Side-chain replacements in a minibinder against uroporphyrin-III C-methyltransferase

The target was uroporphyrin-III C-methyltransferase, or a domain of it.

Target sequence: MVISLKRIYEEPDVNDGYRILVDRLWPRGLSKEKAKVDEWMKEVAPSNSLRKAFHSGDLSWEDFEKQYIEELENQHDTLRALVIRAKSEKVTLLYSSKNNEQNNATVLKEYVERMSMK

Starting binder sequence: MLDDDDRRERLGEYYMAAKALEARGELSPSEGDQIIEAAEAEGNLSPDAFERYYLEVRRRRQQ

Predicted complex (target, then binder):
Amino acid sequence: MVISLKRIYEEPDVNDGYRILVDRLWPRGLSKEKAKVDEWMKEVAPSNSLRKAFHSGDLSWEDFEKQYIEELENQHDTLRALVIRAKSEKVTLLYSSKNNEQNNATVLKEYVERMSMK
Amino acid sequence: MLDDDDRRERLGEYYMAAKALEARGELSPSEGDQIIEAAEAEGNLSPDAFERYYLEVRRRRQQ
Repeated sequence: MVISLKRIYEEPDVNDGYRILVDRLWPRGLSKEKAKVDEWMKEVAPSNSLRKAFHSGDLSWEDFEKQYIEELENQHDTLRALVIRAKSEKVTLLYSSKNNEQNNATVLKEYVERMSMK
Repeated sequence: MLDDDDRRERLGEYYMAAKALEARGELSPSEGDQIIEAAEAEGNLSPDAFERYYLEVRRRRQQ
């Protein structure tokens, strides 16, 4: 199972495989042609309230991560479908944050990898 | 009146809906662009308006 992460503003590559946008909001300044998104999984993105609380500085990264994981526990059908796809083809999770190490896609990847270890 | 977050979400939904119809052969890429252009010109990104723009583009084919 191969799950990669890529900032959506980086150049699309044929080696990205199946490209899934996991942000709640569409990235600024990217048309459908430029974004080359195969699937927009809004269901697994952080909720608007959680996103706003983190961007306002009201939450630490650790608190954001914990609350986002709690939200993911309610999305088991969608996450199961993601695991199935990632076992049959490469998947790249797309995110817009400038922080490559601490963003929703990094949390989601780790969560999905743990689910797949069944 | 949509705030910026709502507008971005609906625009993304328009993009993905047009892309799905293009993949099924129900729109050309240029027809998909026409739907987006009409929605932006009217300032109306509602799901009901998408259907209207889609039907208008289909009627213009003269087939």

All structures and binding effects described here came from computational prediction, and none was measured in a laboratory.

The first mutant, I36V/E40M, had far lower predicted affinity than the starting binder, which remained the working design. Both residues sat in the binder's second helix, and neither had made a steady contact with the target. The mutant could not be placed reliably, and the contacts did not explain why.

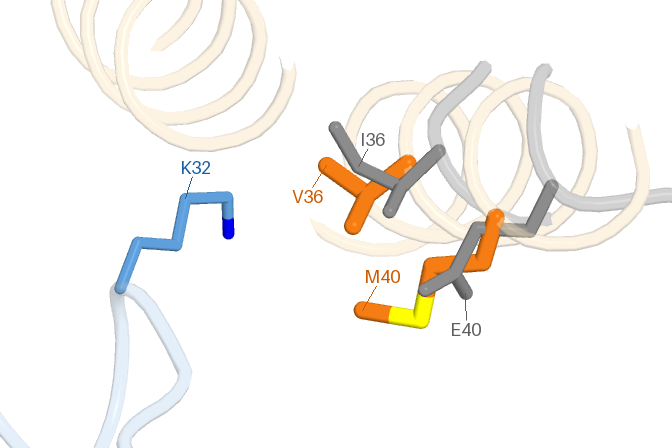
I36V/E40M laid onto the earlier pose near target K32, with old side chains in gray, new ones in orange and target residues in blue. The close-ups each come from a single predicted structure, whose polar contacts are dashed; a bond that most other predictions lack is treated as absent in the text.

The interface of K19L/E40M was predicted to be much worse than the working design's, with no dependable binding position. Binder K19, in the first helix, had only grazed target K32 and V37, so there was little contact to lose. Both mutants so far shared E40M, but neither tested it alone.

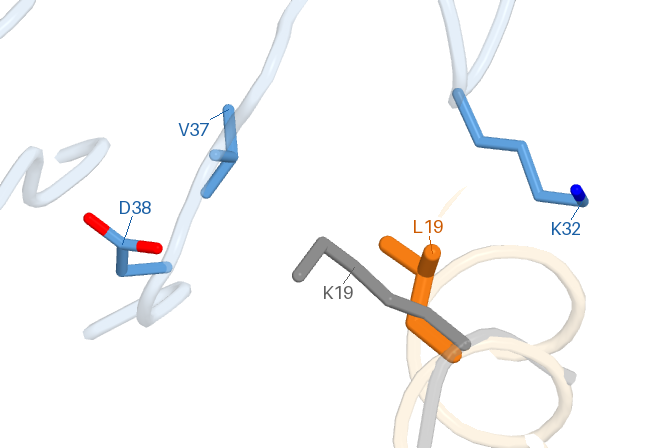
K19L beside target K32, V37 and D38.

With G12V/E13N/A18L, the modelled interaction suffered badly and no clear arrangement emerged. In the first helix, G12 had lain close to target W26 and W40, E13 had formed a salt bridge with target K42, and A18 had rested against target K32. Asparagine removed the charge for that bridge, and the two larger side chains may have crowded the interface.

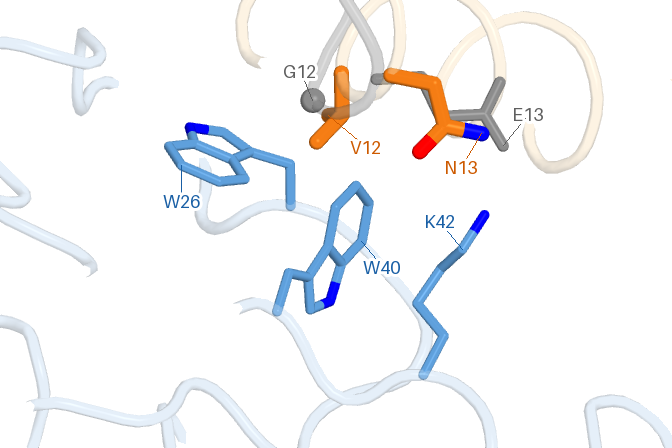
G12V and E13N laid onto the earlier pose, with target W26, W40 and K42.

For R8V/E13R, the predicted binding outcome was a heavy loss, without a credible pose. Binder R8 had lain against target L25 and R28 and hydrogen-bonded to the backbone of target W26. Valine has neither that reach nor a side-chain donor. Meanwhile, arginine at 13 would have faced target K42 with a like charge. Either replacement could have been responsible.

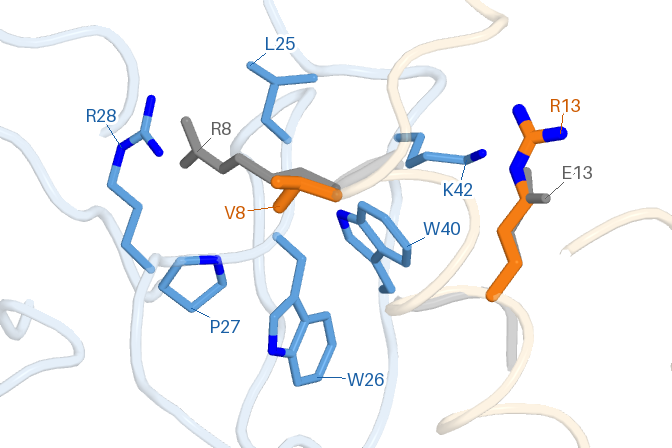
R8V/E13R laid onto the earlier pose, with target L25, W26, R28 and K42.

The binder bearing D33N/P47A was predicted to engage the target about as tightly as the working design, and was not kept. D33, in the second helix, had bridged to target K32 while sitting near the like-charged target E33. Neutral asparagine hydrogen-bonded to that lysine instead, so a lost attraction and a relieved repulsion may have cancelled. Position 47, in the third helix, made no steady contact either way.

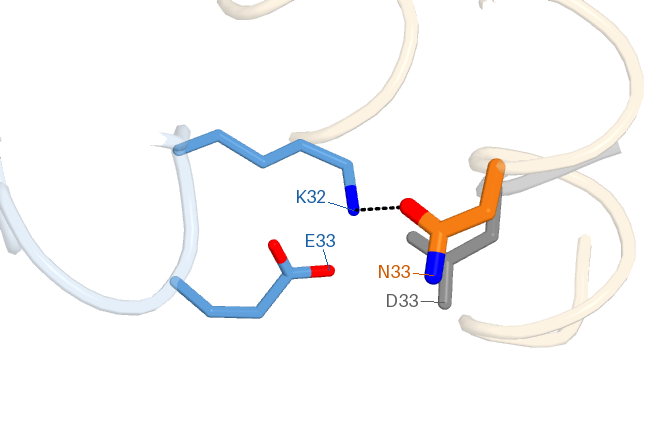
D33N beside target K32 and E33.

E13I/Y15N came out far below the working design in predicted affinity, and its placement was uncertain. The ring of binder Y15 had nestled against target W26, S31 and K32, a surface that a small polar asparagine could hardly cover. Isoleucine at 13 also gave up the pairing with target K42, so the two effects could not be separated.

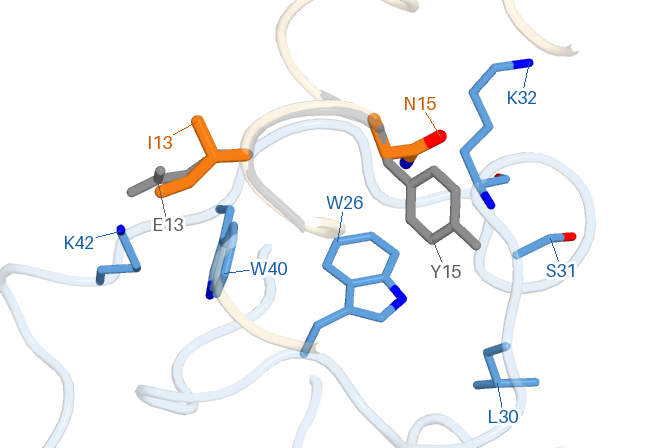
E13I/Y15N laid onto the earlier pose, with target W26, S31, K32 and K42.

The computed interface for R8F/E9K/A18Y was much poorer, and the binder found no convincing position. Phenylalanine could not supply R8's hydrogen bond to the target backbone. Lysine reversed the charge of binder E9, another partner of target K42, and tyrosine put a large ring where alanine had fitted against target K32. All three were plausible liabilities.

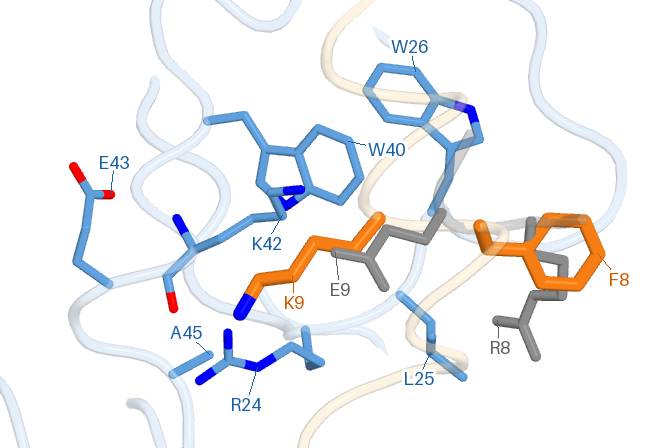
R8F and E9K laid onto the earlier pose, with target R24, L25, W26 and K42.

The predicted interaction was essentially unaffected by K19R/A23K/Y54F, so the working design stayed. Arginine at 19 turned a glancing contact into a hydrogen bond with the backbone of target V37. Lysine at 23, where alanine had made no steady contact, formed a salt bridge with target D38, while position 54 in the third helix stayed uninvolved. The new polar contacts may have only repaid the cost of taking those groups out of water.

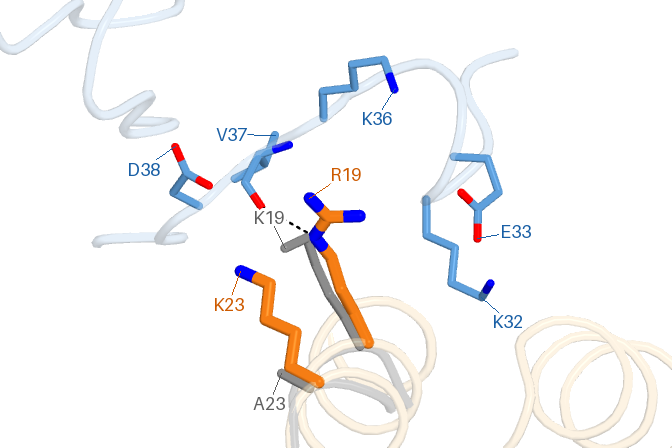
K19R and A23K with target K32, V37 and D38.

G12Q/M16E/K19M was a large loss in predicted binding and yielded no trustworthy pose. Binder M16 had fitted among target W26, V37, E39 and W40. Glutamate would have brought a charge into that largely nonpolar patch, next to an acidic target residue. Glutamine added bulk at 12, beside the same tryptophans, whereas methionine at 19 replaced a residue with only light contacts.

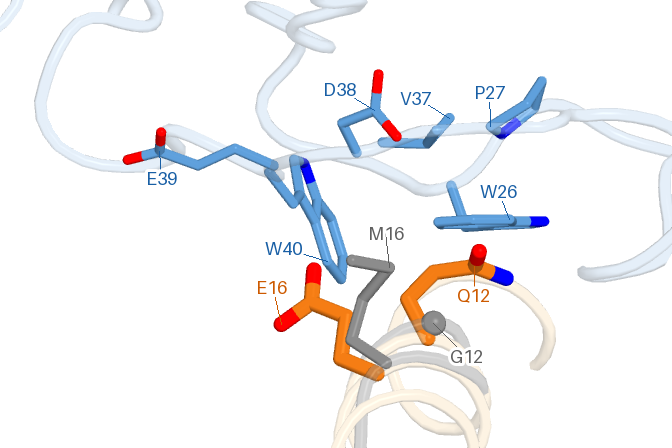
G12Q and M16E laid onto the earlier pose, with target W26, V37, E39 and W40.

The R8K/E9I/G12L mutant was expected to hold the target far less tightly than the working design, and it lacked a well-defined position. Lysine kept the charge at 8 but not arginine's flat, hydrogen-bonding head, and isoleucine at 9 could not pair with target K42. Leucine again filled the space that glycine had left beside the target's tryptophans.

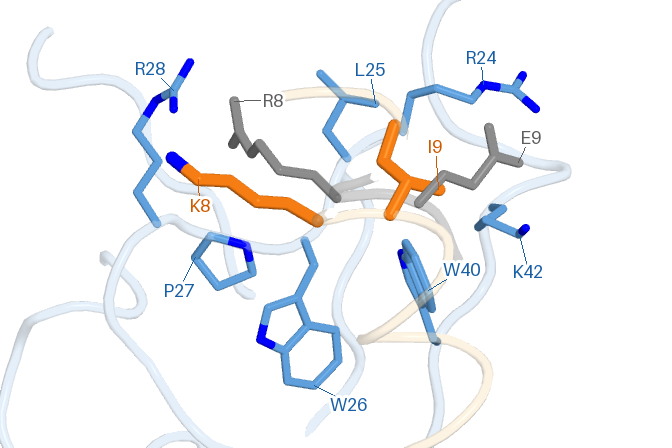
R8K and E9I laid onto the earlier pose, with target R24, L25, W26, R28 and K42.

Predicted affinity fell steeply with D4S/D5R/E13D, and no reliable complex formed in the model. At the start of the first helix, D4 had paired with target R28, while D5 had touched target L25 and bridged to target R51 and K52. Arginine at 5 probably met repulsion from that basic cluster. Serine dropped the charge at 4, and aspartate at 13 kept its charge with a shorter reach toward target K42.

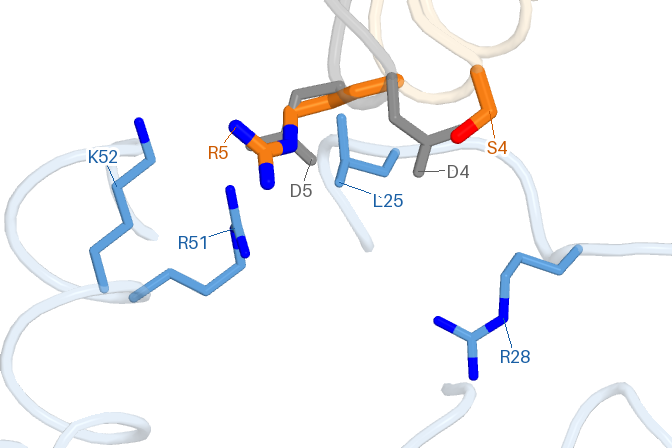
D4S and D5R with target L25, R28, R51 and K52.

The interface of G12D/Y15H/M16D was predicted to be far worse, again without a settled pose. Two carboxylates now occupied positions that had faced target W26 and W40, and histidine offered a smaller, more polar ring than Y15. Covering these aromatic residues with charged groups was probably costly, though no single replacement was isolated.

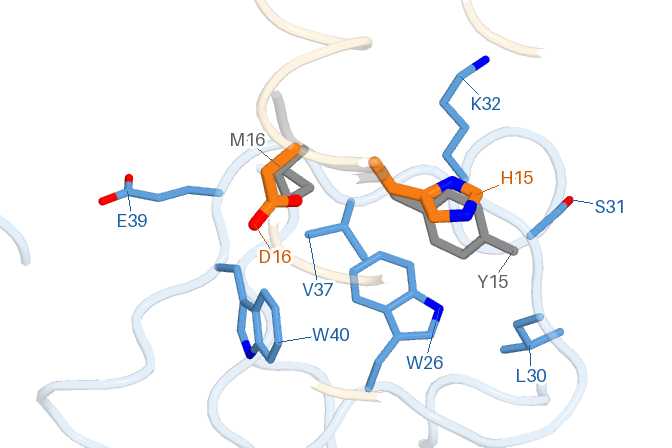
Y15H and M16D laid onto the earlier pose, with target W26, K32, V37, E39 and W40.

The modelled interaction benefited from D33N/E40M, which became the working design. Binder N33 hydrogen-bonded to both target K32 and target E33. An amide can accept from one and donate to the other, whereas aspartate would attract the lysine but repel the glutamate. Binder M40 made no steady contact, but binder I36 now settled against target K32. Since D33N had brought no gain alongside P47A, and E40M had appeared in two poor mutants, the benefit seemed to depend on the combination.

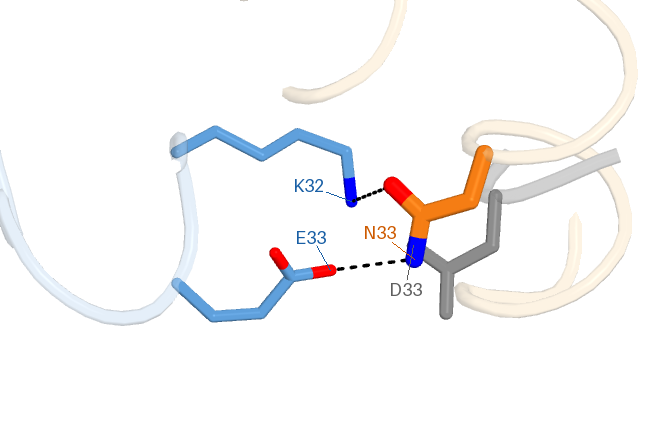
D33N with target K32 and E33.

Against this new working design, A23K/N33D/Y54F was a large predicted loss. The restored aspartate only brushed target K32, and neither binder K23 nor F54 made steady contact. The binder shifted: Y15 left target W26 for W40, D5 came off target L25 and gained a bridge to R28, and E13 lost target K42. A23K and Y54F had been tolerated in an earlier mutant, which made N33D the likeliest cause, without proving it.

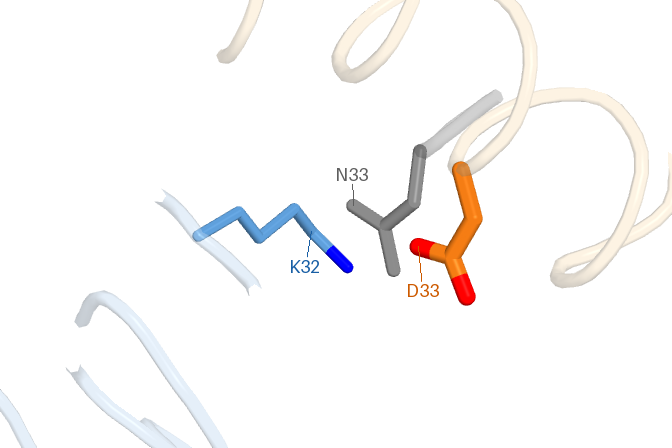
N33D near target K32, with the old binder laid onto the new pose.

K19L/E51R was predicted to engage the target about as tightly as the working design and was not carried forward. Lysine at 19 had merely skimmed target K32, V37 and D38, whereas leucine packed against K32, presumably along its hydrocarbon stem. Position 51, in the binder's third helix, had no steady contact before or after. The added packing brought no evident gain.

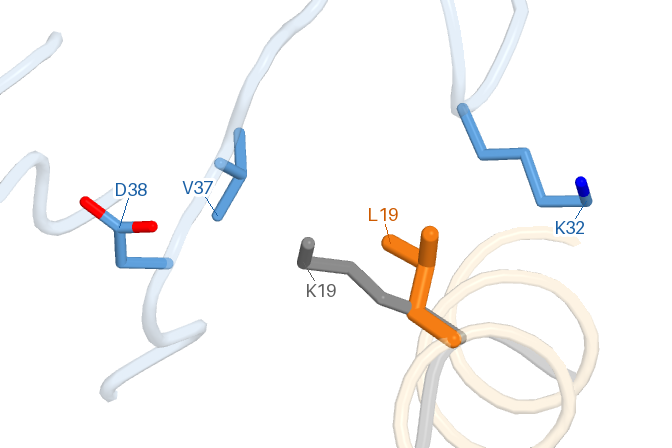
K19L next to target K32, V37 and D38.

D3W/D5N/Y15W had much lower predicted affinity and could not be positioned with confidence. Binder D3, in the opening loop, had made only slight contact with target K52. Asparagine at 5 removed the charge that paired with target R51, and tryptophan may have been too large for Y15's place against target W26, S31 and K32. Keeping an aromatic ring there was not enough to sustain this mutant.

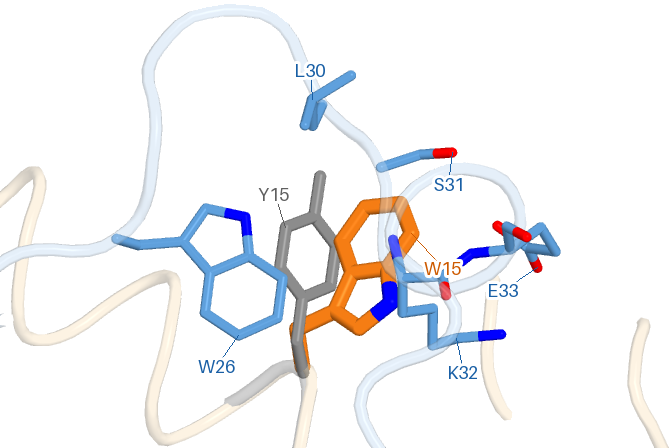
Y15W laid onto the earlier pose, with target W26, S31, K32 and E33.

The predicted interface of K19L/I36V/Y53A was better than that of the working design, and all three replacements were kept. Binder L19 again lay against target K32, while the shorter V36 gave up isoleucine's contact with it. Binder P29 gained a backbone hydrogen bond to the same lysine, and position 53 in the third helix stayed off the interface. K19L had not helped in the company of E51R, so the gain may have reflected a joint rearrangement around target K32.

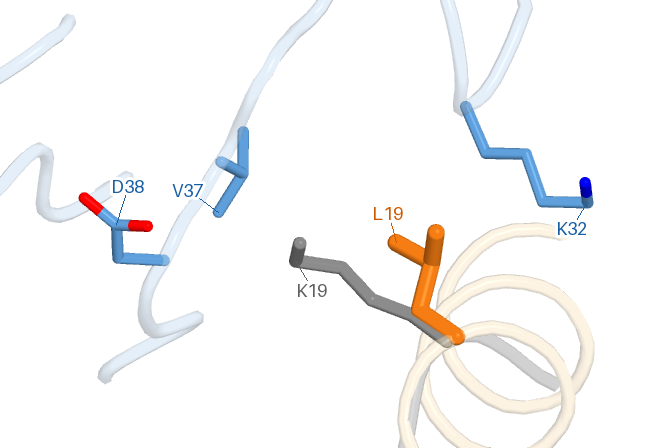
K19L alongside target K32, V37 and D38.

With E9M/L11M/L19P, the computed interaction suffered severely and left no believable pose. In the working design, E9 had bridged to both target R24 and K42, which methionine could not do. Proline replaced the leucine lying on target K32 and, lacking a backbone NH, probably disturbed the first helix. Binder L11 had had only marginal contact with target W26.

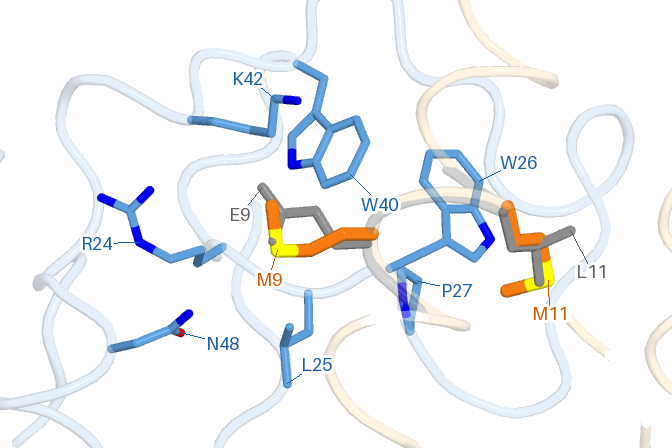
E9M and L11M with target R24, W26 and K42.

The predicted binding outcome for M16Y/A18S was a large loss against the working design. Tyrosine at 16 still touched target E39 and W40 but lost methionine's contacts with W26 and V37, suggesting that a rigid ring fitted less well than a flexible chain. Serine at 18 hardly reached target K32, where alanine had packed, and binder P29 lost its hydrogen bond to that lysine.

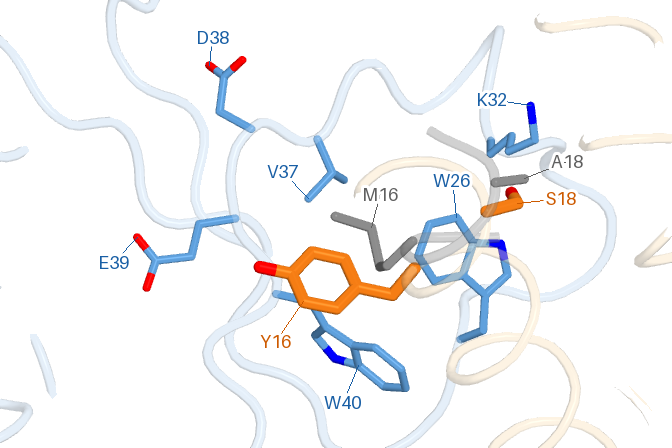
M16Y/A18S with target W26, K32, V37, E39 and W40.

The best design overall was the starting binder with K19L/D33N/I36V/E40M/Y53A. It was predicted to bind far better than the start, with a confidently modelled interface.

Final binder sequence: MLDDDDRRERLGEYYMAALALEARGELSPSEGNQIVEAAMAEGNLSPDAFERAYLEVRRRRQQ

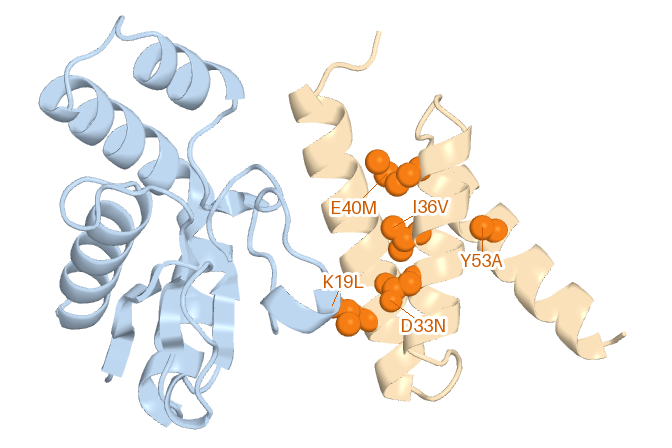
The final complex, with the target in pale blue, the binder in pale orange and side chains that differ from the start as orange spheres.

The predictions favored leaving most of the first helix's binding face intact. That meant tyrosine at 15 against target W26, S31 and K32, flexible methionine at 16 among target W26, V37, E39 and W40, and little bulk at G12 and A18. Around these, they favored acids facing the target's basic residues: D5 toward R51 and K52, E9 toward R24 and K42, E13 toward K42, and E22 toward K32. Binder R8 supplied packing and a hydrogen bond to the backbone of target W26.

Both gains involved target K32, where the favored arrangement had binder L19 along the lysine, the backbone of P29 hydrogen-bonded to it, and neutral N33 serving both it and target E33. Binder M40, V36 and A53 came with those gains but made no steady contact, and three of the retained replacements had appeared in poor mutants while position 33 was still aspartate, so context seemed to matter.

The predictions argued against removing or reversing the first helix's acidic contacts, enlarging 12, changing Y15, putting an acid or a ring at 16, placing proline at 19, or restoring the acid at 33. Every mutant changed several residues, so these preferences were inferred from combinations.